A nanobody against a Halobacteriales transcription antitermination protein

The target is a transcription antitermination protein from Halobacteriales.

Target sequence: MNAADFLDGIRQEQQTELSRLGSSKSLYADTEGEMEEDAVLAAVADVFYHADSIFEDWADDADGAAADLLADAADLAGEQYGTVAGELDDHEPGDPSPLAEYLQGLDTDPERVAGVLGWALVVDNKIGQAVGFFVGQASPGTASTFRDVRGTVESLVDDAPDVLVDVCDSSDDEELAHDAAVGTVQAAYDDYFDTLEDLGVNPKPVC

Starting nanobody, numbered sequentially along the chain: EVQLVESGGGLVQAGGSLRLSCVASGITVEESALAWYRQPPGNERDWVATIMDSHPSYADSVKGRFTVSRDNAKNTLYLQMNSLEPEDTATYYCWDLFTNIWGQGTLVTVSS

Backbone model:
């Protein structure tokens, strides 16, 4: 297994899904069309809130390089939840998303490290769109905060593939990792697609 | 180059109605997520309504009184405002989510 080839393979296979998850339609789905700053903040806060507890539990069960990465991911999620929720008066986290529910079902270290990669790829795209939203709303302080949040998530994208090389001992492990990364992105994408269809919005991007 | 031009503002008595227009160029309203915002005098800008494809969304303060719509043939976004209240007095702006372009606004004054 080559770390860069694994990452590139996931991005290529999931190119359409990731592009759509980073679109204005994804932001619209996450807020059900409520284009209000607090609605966007609440949606992003929920993503970090649920990931924090999942990654913390995984870190407690893992060994070696996997445990280190999962602990770093948990710390990141908890810190960024605090940063985003701190912009809100009083945040009440929602129920776990389909993305969070998918992650909860991953069992092995190869799957869980790949789940962190998939999660980080999804979140990187969504935060990128949120930055654009806050710029457009003339909220440069919040936009700057979200650029910083995005940068921390990108560190997981950079680090997780190297850890996968260490934790995958067989081609079976590599296949589990691949399926978990793809499955994580697909869980987010299916939620995006179903949410927009329920709203009566065409899930396919305009270009 | 993208432009959004609002019109239809004016003075209206409480309980009255007014329809705002936002004519777009450089984008296609049918393929965009378009919104109305308003800025009351001396206050921050507030979200009013959004429309994408067949889905409109409304701020609680205007639900049931305002209707967002569009005419694709005229490339125009509309805001129908009924049962107007003095608190609806503001400059109304249209905005495109995909390009982050704002119009210059149209003033609505609702007198008691």
């Amino acid at each position: 297994m080559n770390a860069a080839d694994f990452l590139d393979g996931i991005r290529q296979e999931q190119q359409t899904e990731l592009s759509r998850l980073g679109s204005s339609k994804s932001l619209y789905a996450d807020t059900e069309g409520e284009m209000e700053e607090d609605a966007v903040l609440a949606a992003v806060a929920d993503v970090f809130y649920h990931a924090d507890s999942i990654f913390e539990d995984w870190a407690d069960d893992a060994d070696g390089a996997a445990a280190d990465l999962l602990a770093d991911a948990a710390d990141l999620a908890g810190e960024q939840y605090g940063t985003v929720a701190g912009e809100l008066d009083d945040h009440e986290p929602g129920d776990p998303s389909p993305l969070a529910e998918y992650l909860q079902g991953l069992d092995t270290d190869p799957e869980r490290v790949a789940g962190v990669l998939g999660w980080a790829l999804v979140v990187d795209n969504k935060i990128g769109q949120a930055v654009g939203f806050f710029v457009g709303q003339a909220s440069p302080g919040t936009a700057s905060t979200f650029r910083d949040v995005r940068g921390t998530v990108e560190s997981l994208v950079d680090d997780a593939p190297d850890v996968l090389v260490d934790v995958c001992d067989s081609s079976d492990d590599e296949e589990l990792a691949h399926d978990a990364a793809v499955g994580t992105v697909q869980a987010a994408y299916d939620d995006y697609f179903d949410t927009l269809e329920d709203l009566g919005v065409n899930p396919k991007p305009v270009c | 180059e993208v432009q959004l031009v609002e019109s239809g503002g004016g003075l209206v008595q409480a309980g009255g109605s007014l329809r705002l227009s936002c004519v777009a160029s450089g984008i296609t309203v049918e393929e965009s997520a378009l919104a109305w915002y308003r800025q009351p005098p001396g206050n921050e800008r507030d979200w009013v309504a959004t429309i994408m494809d067949s889905h409109p969304s409304y701020a609680d303060s205007v639900k049931g009184r305002f209707t967002v719509s569009r005419d694709n043939a005229k490339n125009t976004l509309y805001l129908q405002m009924n049962s107007l209240e003095p608190e609806d007095t503001a400059t109304y702006y249209c905005w495109d989510l995909f390009t982050n372009i704002w119009g210059q606004g149209t003033l609505v004054t609702v007198s008691s």

All structures and binding effects described here are computed, not measured.

1. The first mutant carries S54Y and S57N in CDR2. Binder S54 hydrogen-bonds to the backbone of target G200, while S57 bonds to the backbone of target E32 and rests against G33. Introducing the pair decreases predicted affinity, so the starting design remains the reference, the best design so far. N57 bonds to both target backbone sites and binder D53 gains a salt bridge with target K25, but Y54 finds no stable partner and binder T50 loses its bond to the G33 backbone. These losses may outweigh the gains.

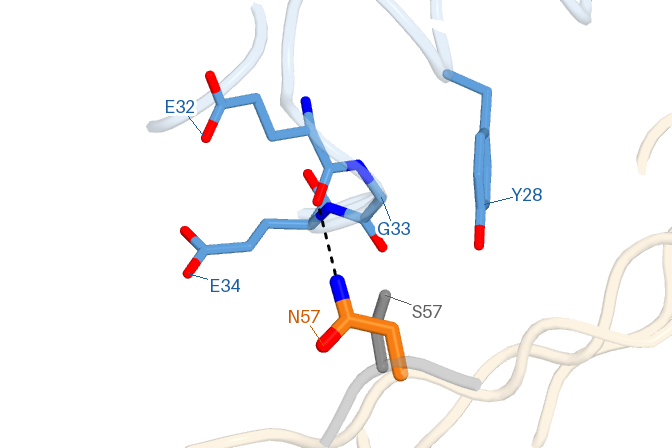
S57N near target Y28 and E32 to E34, with the old side chain gray, the new one orange and target residues blue. In every panel, a dashed line is a polar contact in that particular model; the discussion ignores those that don't recur across predictions.

2. S54Q and S57D replace the same serines, which bond to the target backbone at G200 and E32. The pair appears highly detrimental to predicted binding. No reliable bound arrangement emerges. Glutamine may be too long for a close backbone contact, and aspartate may be repelled by target E32 and E34.

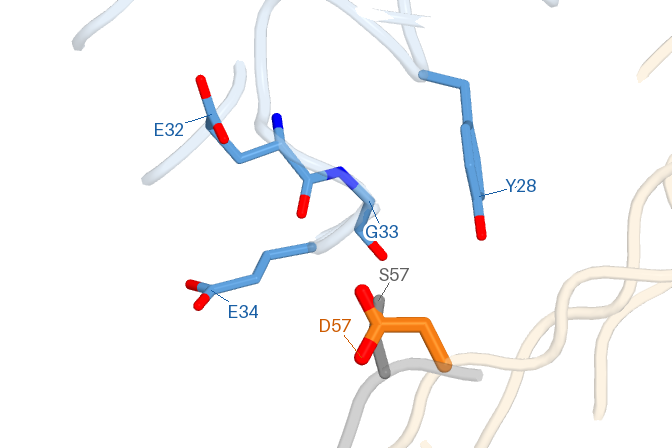
S57D beside target Y28, E32, G33 and E34.

3. M52F alters a CDR2 residue lying against target K25, Y28 and V201, and L97H a CDR3 residue against target S24 and M35. Basically, the pair pushes predicted binding sharply downward. The mutant cannot be placed with confidence. Rigid rings may fit poorly where flexible nonpolar chains sat, though either substitution could be responsible.

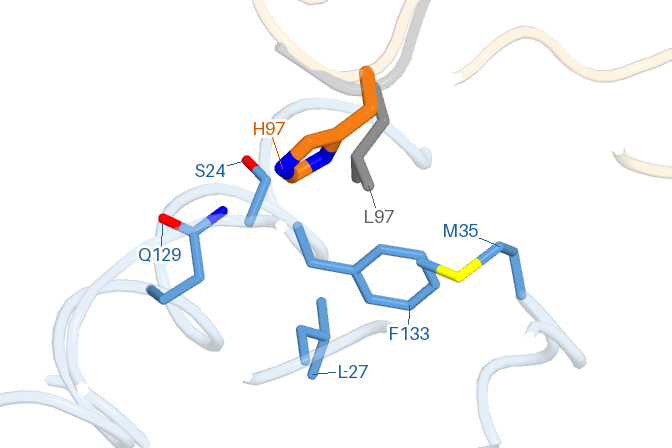
L97H laid onto the reference pose, near target S24, L27, M35 and F133.

4. H55L and S57H both fall in CDR2. Binder H55 hydrogen-bonds to target Y28 and packs against it and L199, while S57 meets target E32 and G33. If these substitutions were made, predicted binding would be severely compromised. The complex is too uncertain to show contacts, but leucine has no side-chain hydrogen bond to offer, and histidine may crowd the serine's site.

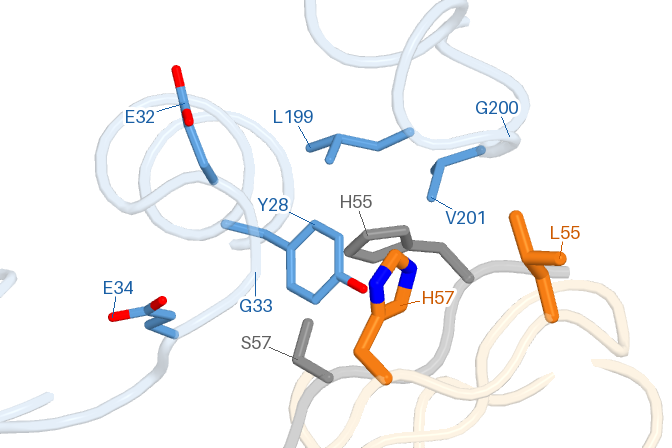
H55L and S57H among target Y28, E32, G33 and L199.

5. I51K changes a CDR2 residue with no lasting target contact, and M52L its neighbor, which touches target K25, Y28 and V201. Note that the pair improves predicted affinity, and this mutant becomes the reference. L52 keeps the same partners, K51 has none, and the hydrogen bond from binder S57 shifts from the backbone of target E32 to G33. Leucine may fill the site with less flexibility to lose on binding, but the contacts do not settle the cause.

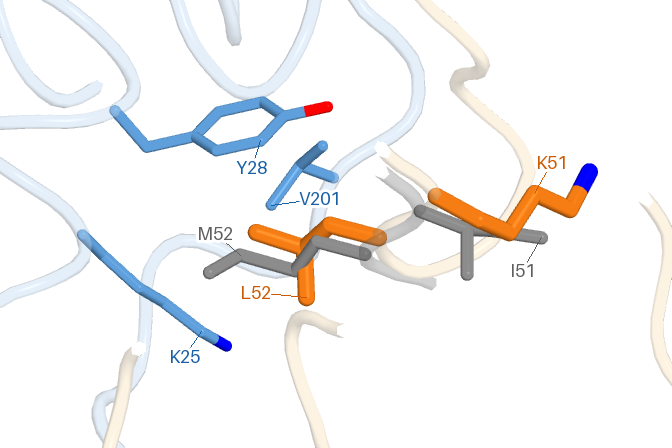
M52L and I51K with target K25, Y28 and V201.

6. T50L in CDR2 is combined with W95H in CDR3. In the reference, T50 touches target Y28 and bonds to the G33 backbone, while W95 lies against target M35 and F133. Per the model, the pair probably lowers affinity greatly. No dependable pose is found. Losing both a hydroxyl and much of a broad nonpolar surface is a plausible cause.

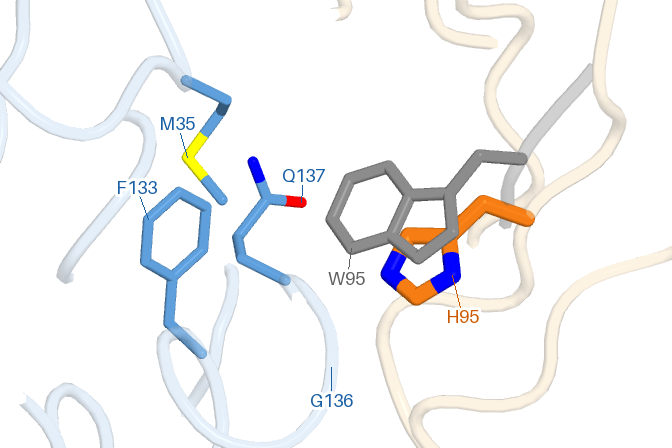
W95H near target M35, F133, G136 and Q137.

7. The next mutant carries D53E and F98S. D53, in CDR2, touches target V201 and bonds to the N202 backbone; F98, in CDR3, lies against target S24, K25 and V206. Introducing both increases predicted affinity, and both enter the reference. E53 keeps the aspartate's contacts, packs against target N202 and forms a salt bridge with K25. S98 only grazes target S24, and binder S57 returns its bond to the target E32 backbone. Glutamate's extra methylene may let it reach the lysine while holding the backbone, although the two substitutions are not tested separately.

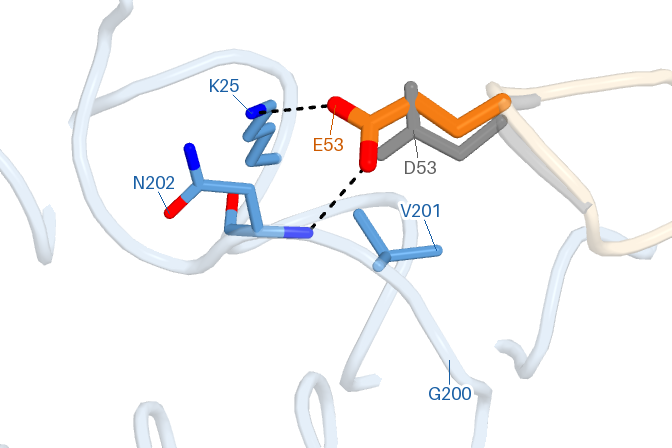
D53E with target K25, G200, V201 and N202.

8. K51I restores the original isoleucine, and P56R replaces a CDR2 proline. Neither outgoing residue holds a steady contact with the target. The pair appears beneficial to predicted binding and is carried forward in the reference. I51 merely brushes target Y28, R56 has no stable partner, and the backbone of binder H55 loses its bond to Y28. The contacts do not explain the gain; altered loop shape or longer-range attraction between arginine and this acidic target may contribute.

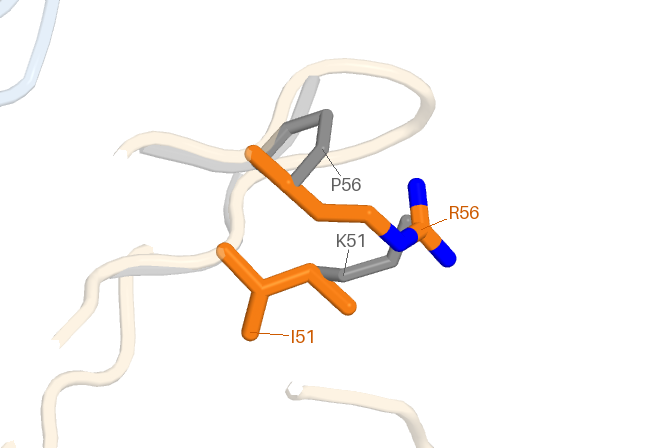
K51I and P56R, with no target residue close enough to be drawn.

9. H55L is now paired with N100A in CDR3. Binder H55 bonds to target Y28 and touches L199, while N100 bonds to the target G132 backbone and rests on G136. Basically, the pair drives predicted binding far downward. L55 packs against target L199 and V201, and A100 hardly reaches G136. Binder S54 adds contacts with target G200, and W95 trades target M35 for G136. The rearrangement apparently cannot replace the hydrogen bonds lost at both substituted positions.

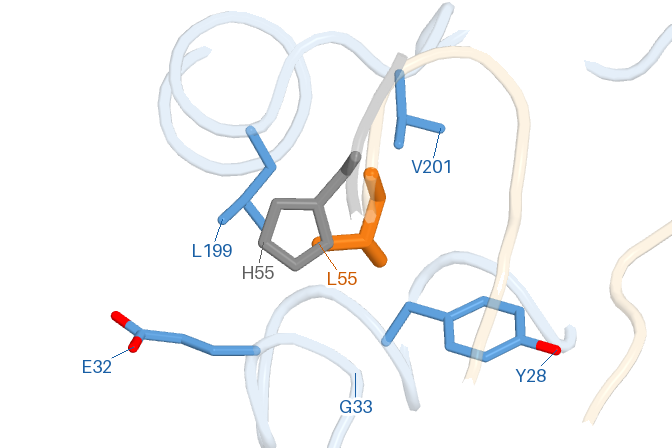
H55L beside target Y28, L199 and V201.

10. T50Q and S57G change the CDR2 residues that bond to the target backbone at G33 and E32, respectively. If both were made, modelled binding would be badly compromised. Q50 bonds to target Y28 and still touches G33, but G57 loses its hold, and framework W47 of the binder leaves target M35. Small hydroxyl side chains seem better suited to gripping this target loop by its backbone.

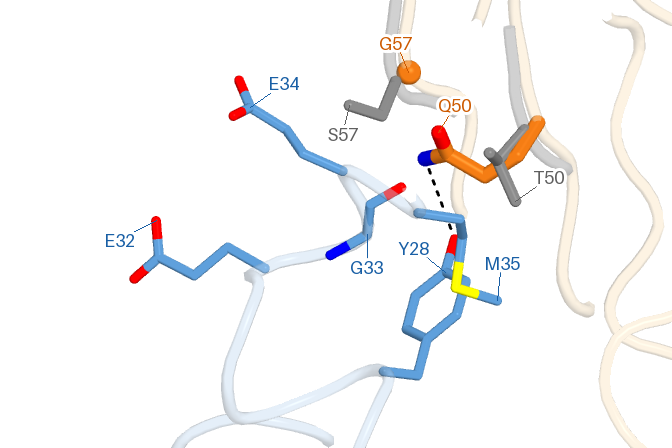
T50Q and S57G along target Y28 and E32 to M35.

11. I51L alters a residue that just grazes target Y28, and S57D again replaces the serine bonded to the target E32 backbone. Note that predicted affinity weakens. L51 behaves much like isoleucine, whereas D57 only skims target E32, G33 and E34. The aspartate is the likelier cause, since it cannot donate the serine's hydrogen bond and brings negative charge to an acidic loop.

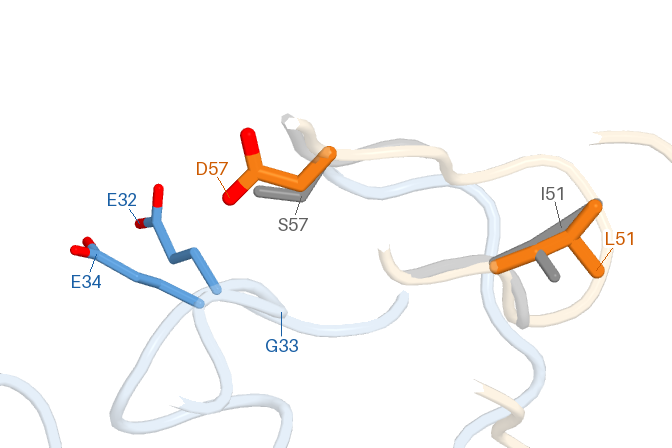
S57D and I51L with target E32, G33 and E34.

12. S57T adds a methyl group to the serine at target E32 and G33, while L97Y replaces the leucine against target S24 and M35. Per the model, the pair probably reduces affinity sharply. T57 touches G33 but loses the E32 bond. Y97 keeps the leucine's partners, adds target L27 and F133, and bonds to Q129. More contact need not mean a better fit: the ring may strain the site, or threonine's branch may misalign its hydroxyl.

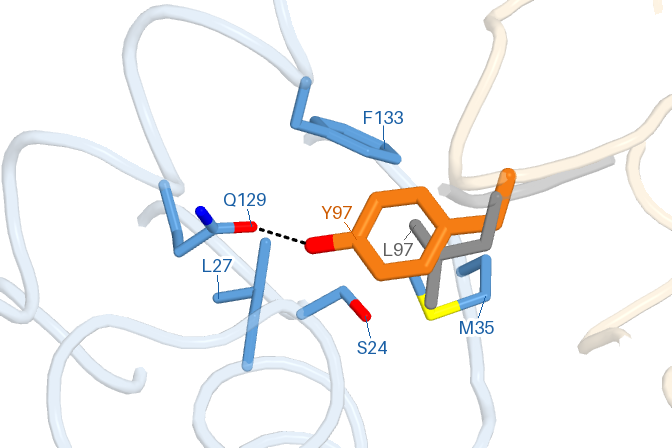
L97Y among target S24, L27, M35, Q129 and F133.

13. L52Y changes the leucine against target Y28 and V201, and S98T the serine that grazes target S24. Introducing the pair greatly decreases predicted affinity. The binder adopts a different pose, with Y52 against target G128, V131, R147 and R150 and bonded to R150, and T98 bonded to R147. Together with the M52F mutant, this suggests that the original site accommodates an aromatic ring poorly at position 52.

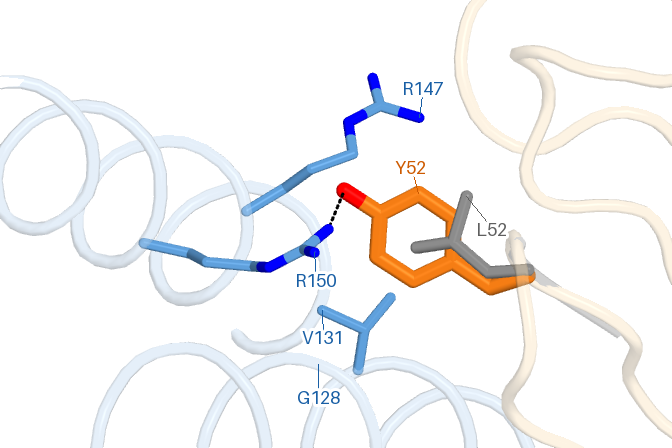
L52Y near target G128, V131, R147 and R150, with the old binder laid onto the new pose.

14. T50V and H55L replace binder residues that both touch target Y28, with T50 bonding to the G33 backbone and H55 to Y28 itself. The pair appears strongly detrimental to computed binding. No convincing complex forms. Valine nearly matches threonine in shape, and leucine is near histidine in size, so the loss of hydrogen-bonding groups is a likely reason.

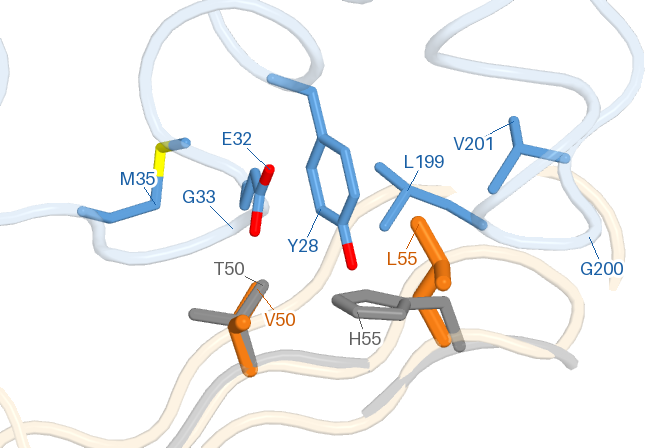
H55L and T50V laid onto the reference pose, near target Y28, G33 and L199.

15. H55N replaces the histidine at target Y28 and L199, and W95L the tryptophan against target M35 and F133. Basically, the pair sends predicted binding steeply downward. N55 preserves the histidine's contacts and adds a bond to the L199 backbone. L95, however, only brushes target Q137, and binder L97 loses target S24. The missing tryptophan surface is the more likely cause, consistent with the W95H mutant.

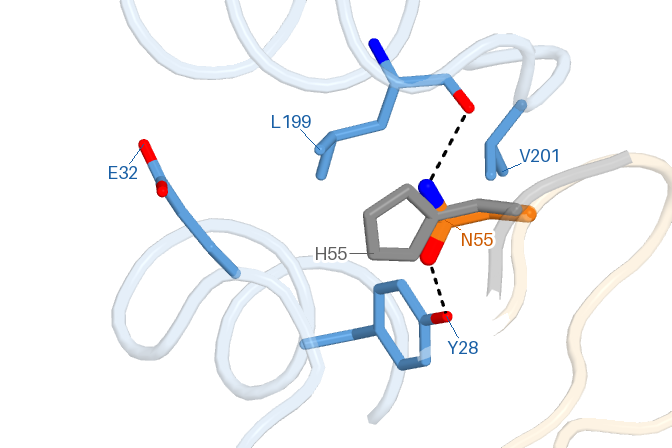
H55N with target Y28, E32, L199 and V201.

16. A33R changes a CDR1 alanine lying against target Y28, and E53L the glutamate that engages target K25, V201 and N202. If these were made, predicted binding would be heavily compromised. The mutant has no trustworthy pose. Arginine may not fit the alanine's space, and leucine can form neither the salt bridge nor the side-chain hydrogen bond.

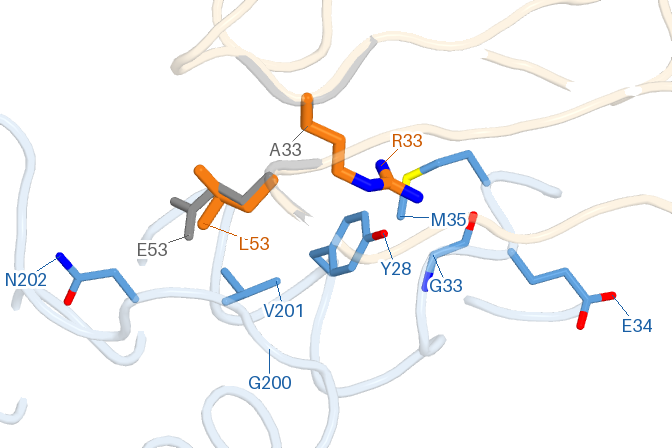
E53L and A33R laid onto the reference pose, near target Y28, V201 and N202.

The best design is mutant 8, which differs from the start by M52L, D53E, P56R and F98S. Its predicted binding is far better, and its interface is modelled with confidence.

Final sequence: EVQLVESGGGLVQAGGSLRLSCVASGITVEESALAWYRQPPGNERDWVATILESHRSYADSVKGRFTVSRDNAKNTLYLQMNSLEPEDTATYYCWDLSTNIWGQGTLVTVSS

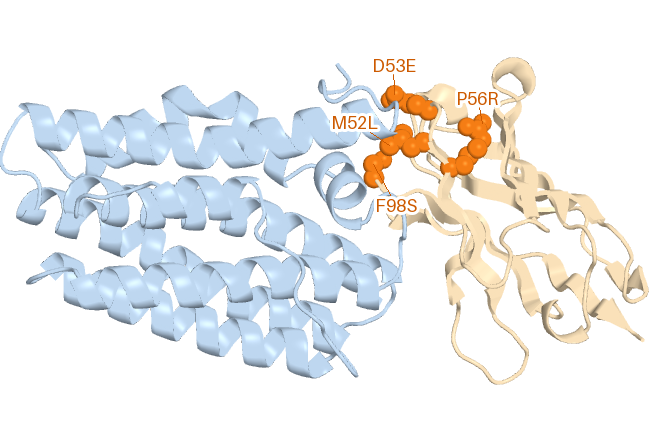
The final complex, with the target pale blue, the binder pale orange and side chains that differ from the start as orange spheres.

The predictions favor a binder that surrounds target Y28 with a small A33, an aliphatic L52 and the hydrogen-bonding T50 and H55. They favor small hydroxyl residues at binder positions 50, 54 and 57 for the target backbone at G33, G200 and E32, and glutamate at 53 to span target K25 and N202. In CDR3, they favor a broad W95 against target M35 and F133, leucine at 97, and N100 bonded to the target G132 backbone. Framework Y37, W47 and W102, never varied, complete the interface at target E34 to E36, G136 and Q137. Binder position 56 accepts arginine, and 98 needs no large ring.

The predictions disfavor aromatic rings at binder positions 52 and 97, a smaller residue at 95, nonpolar replacements at 50, 53 and 55, and replacing S57, whether with an acid or a side chain of another size. Because every mutant carries a pair of substitutions, each single-position preference remains an inference.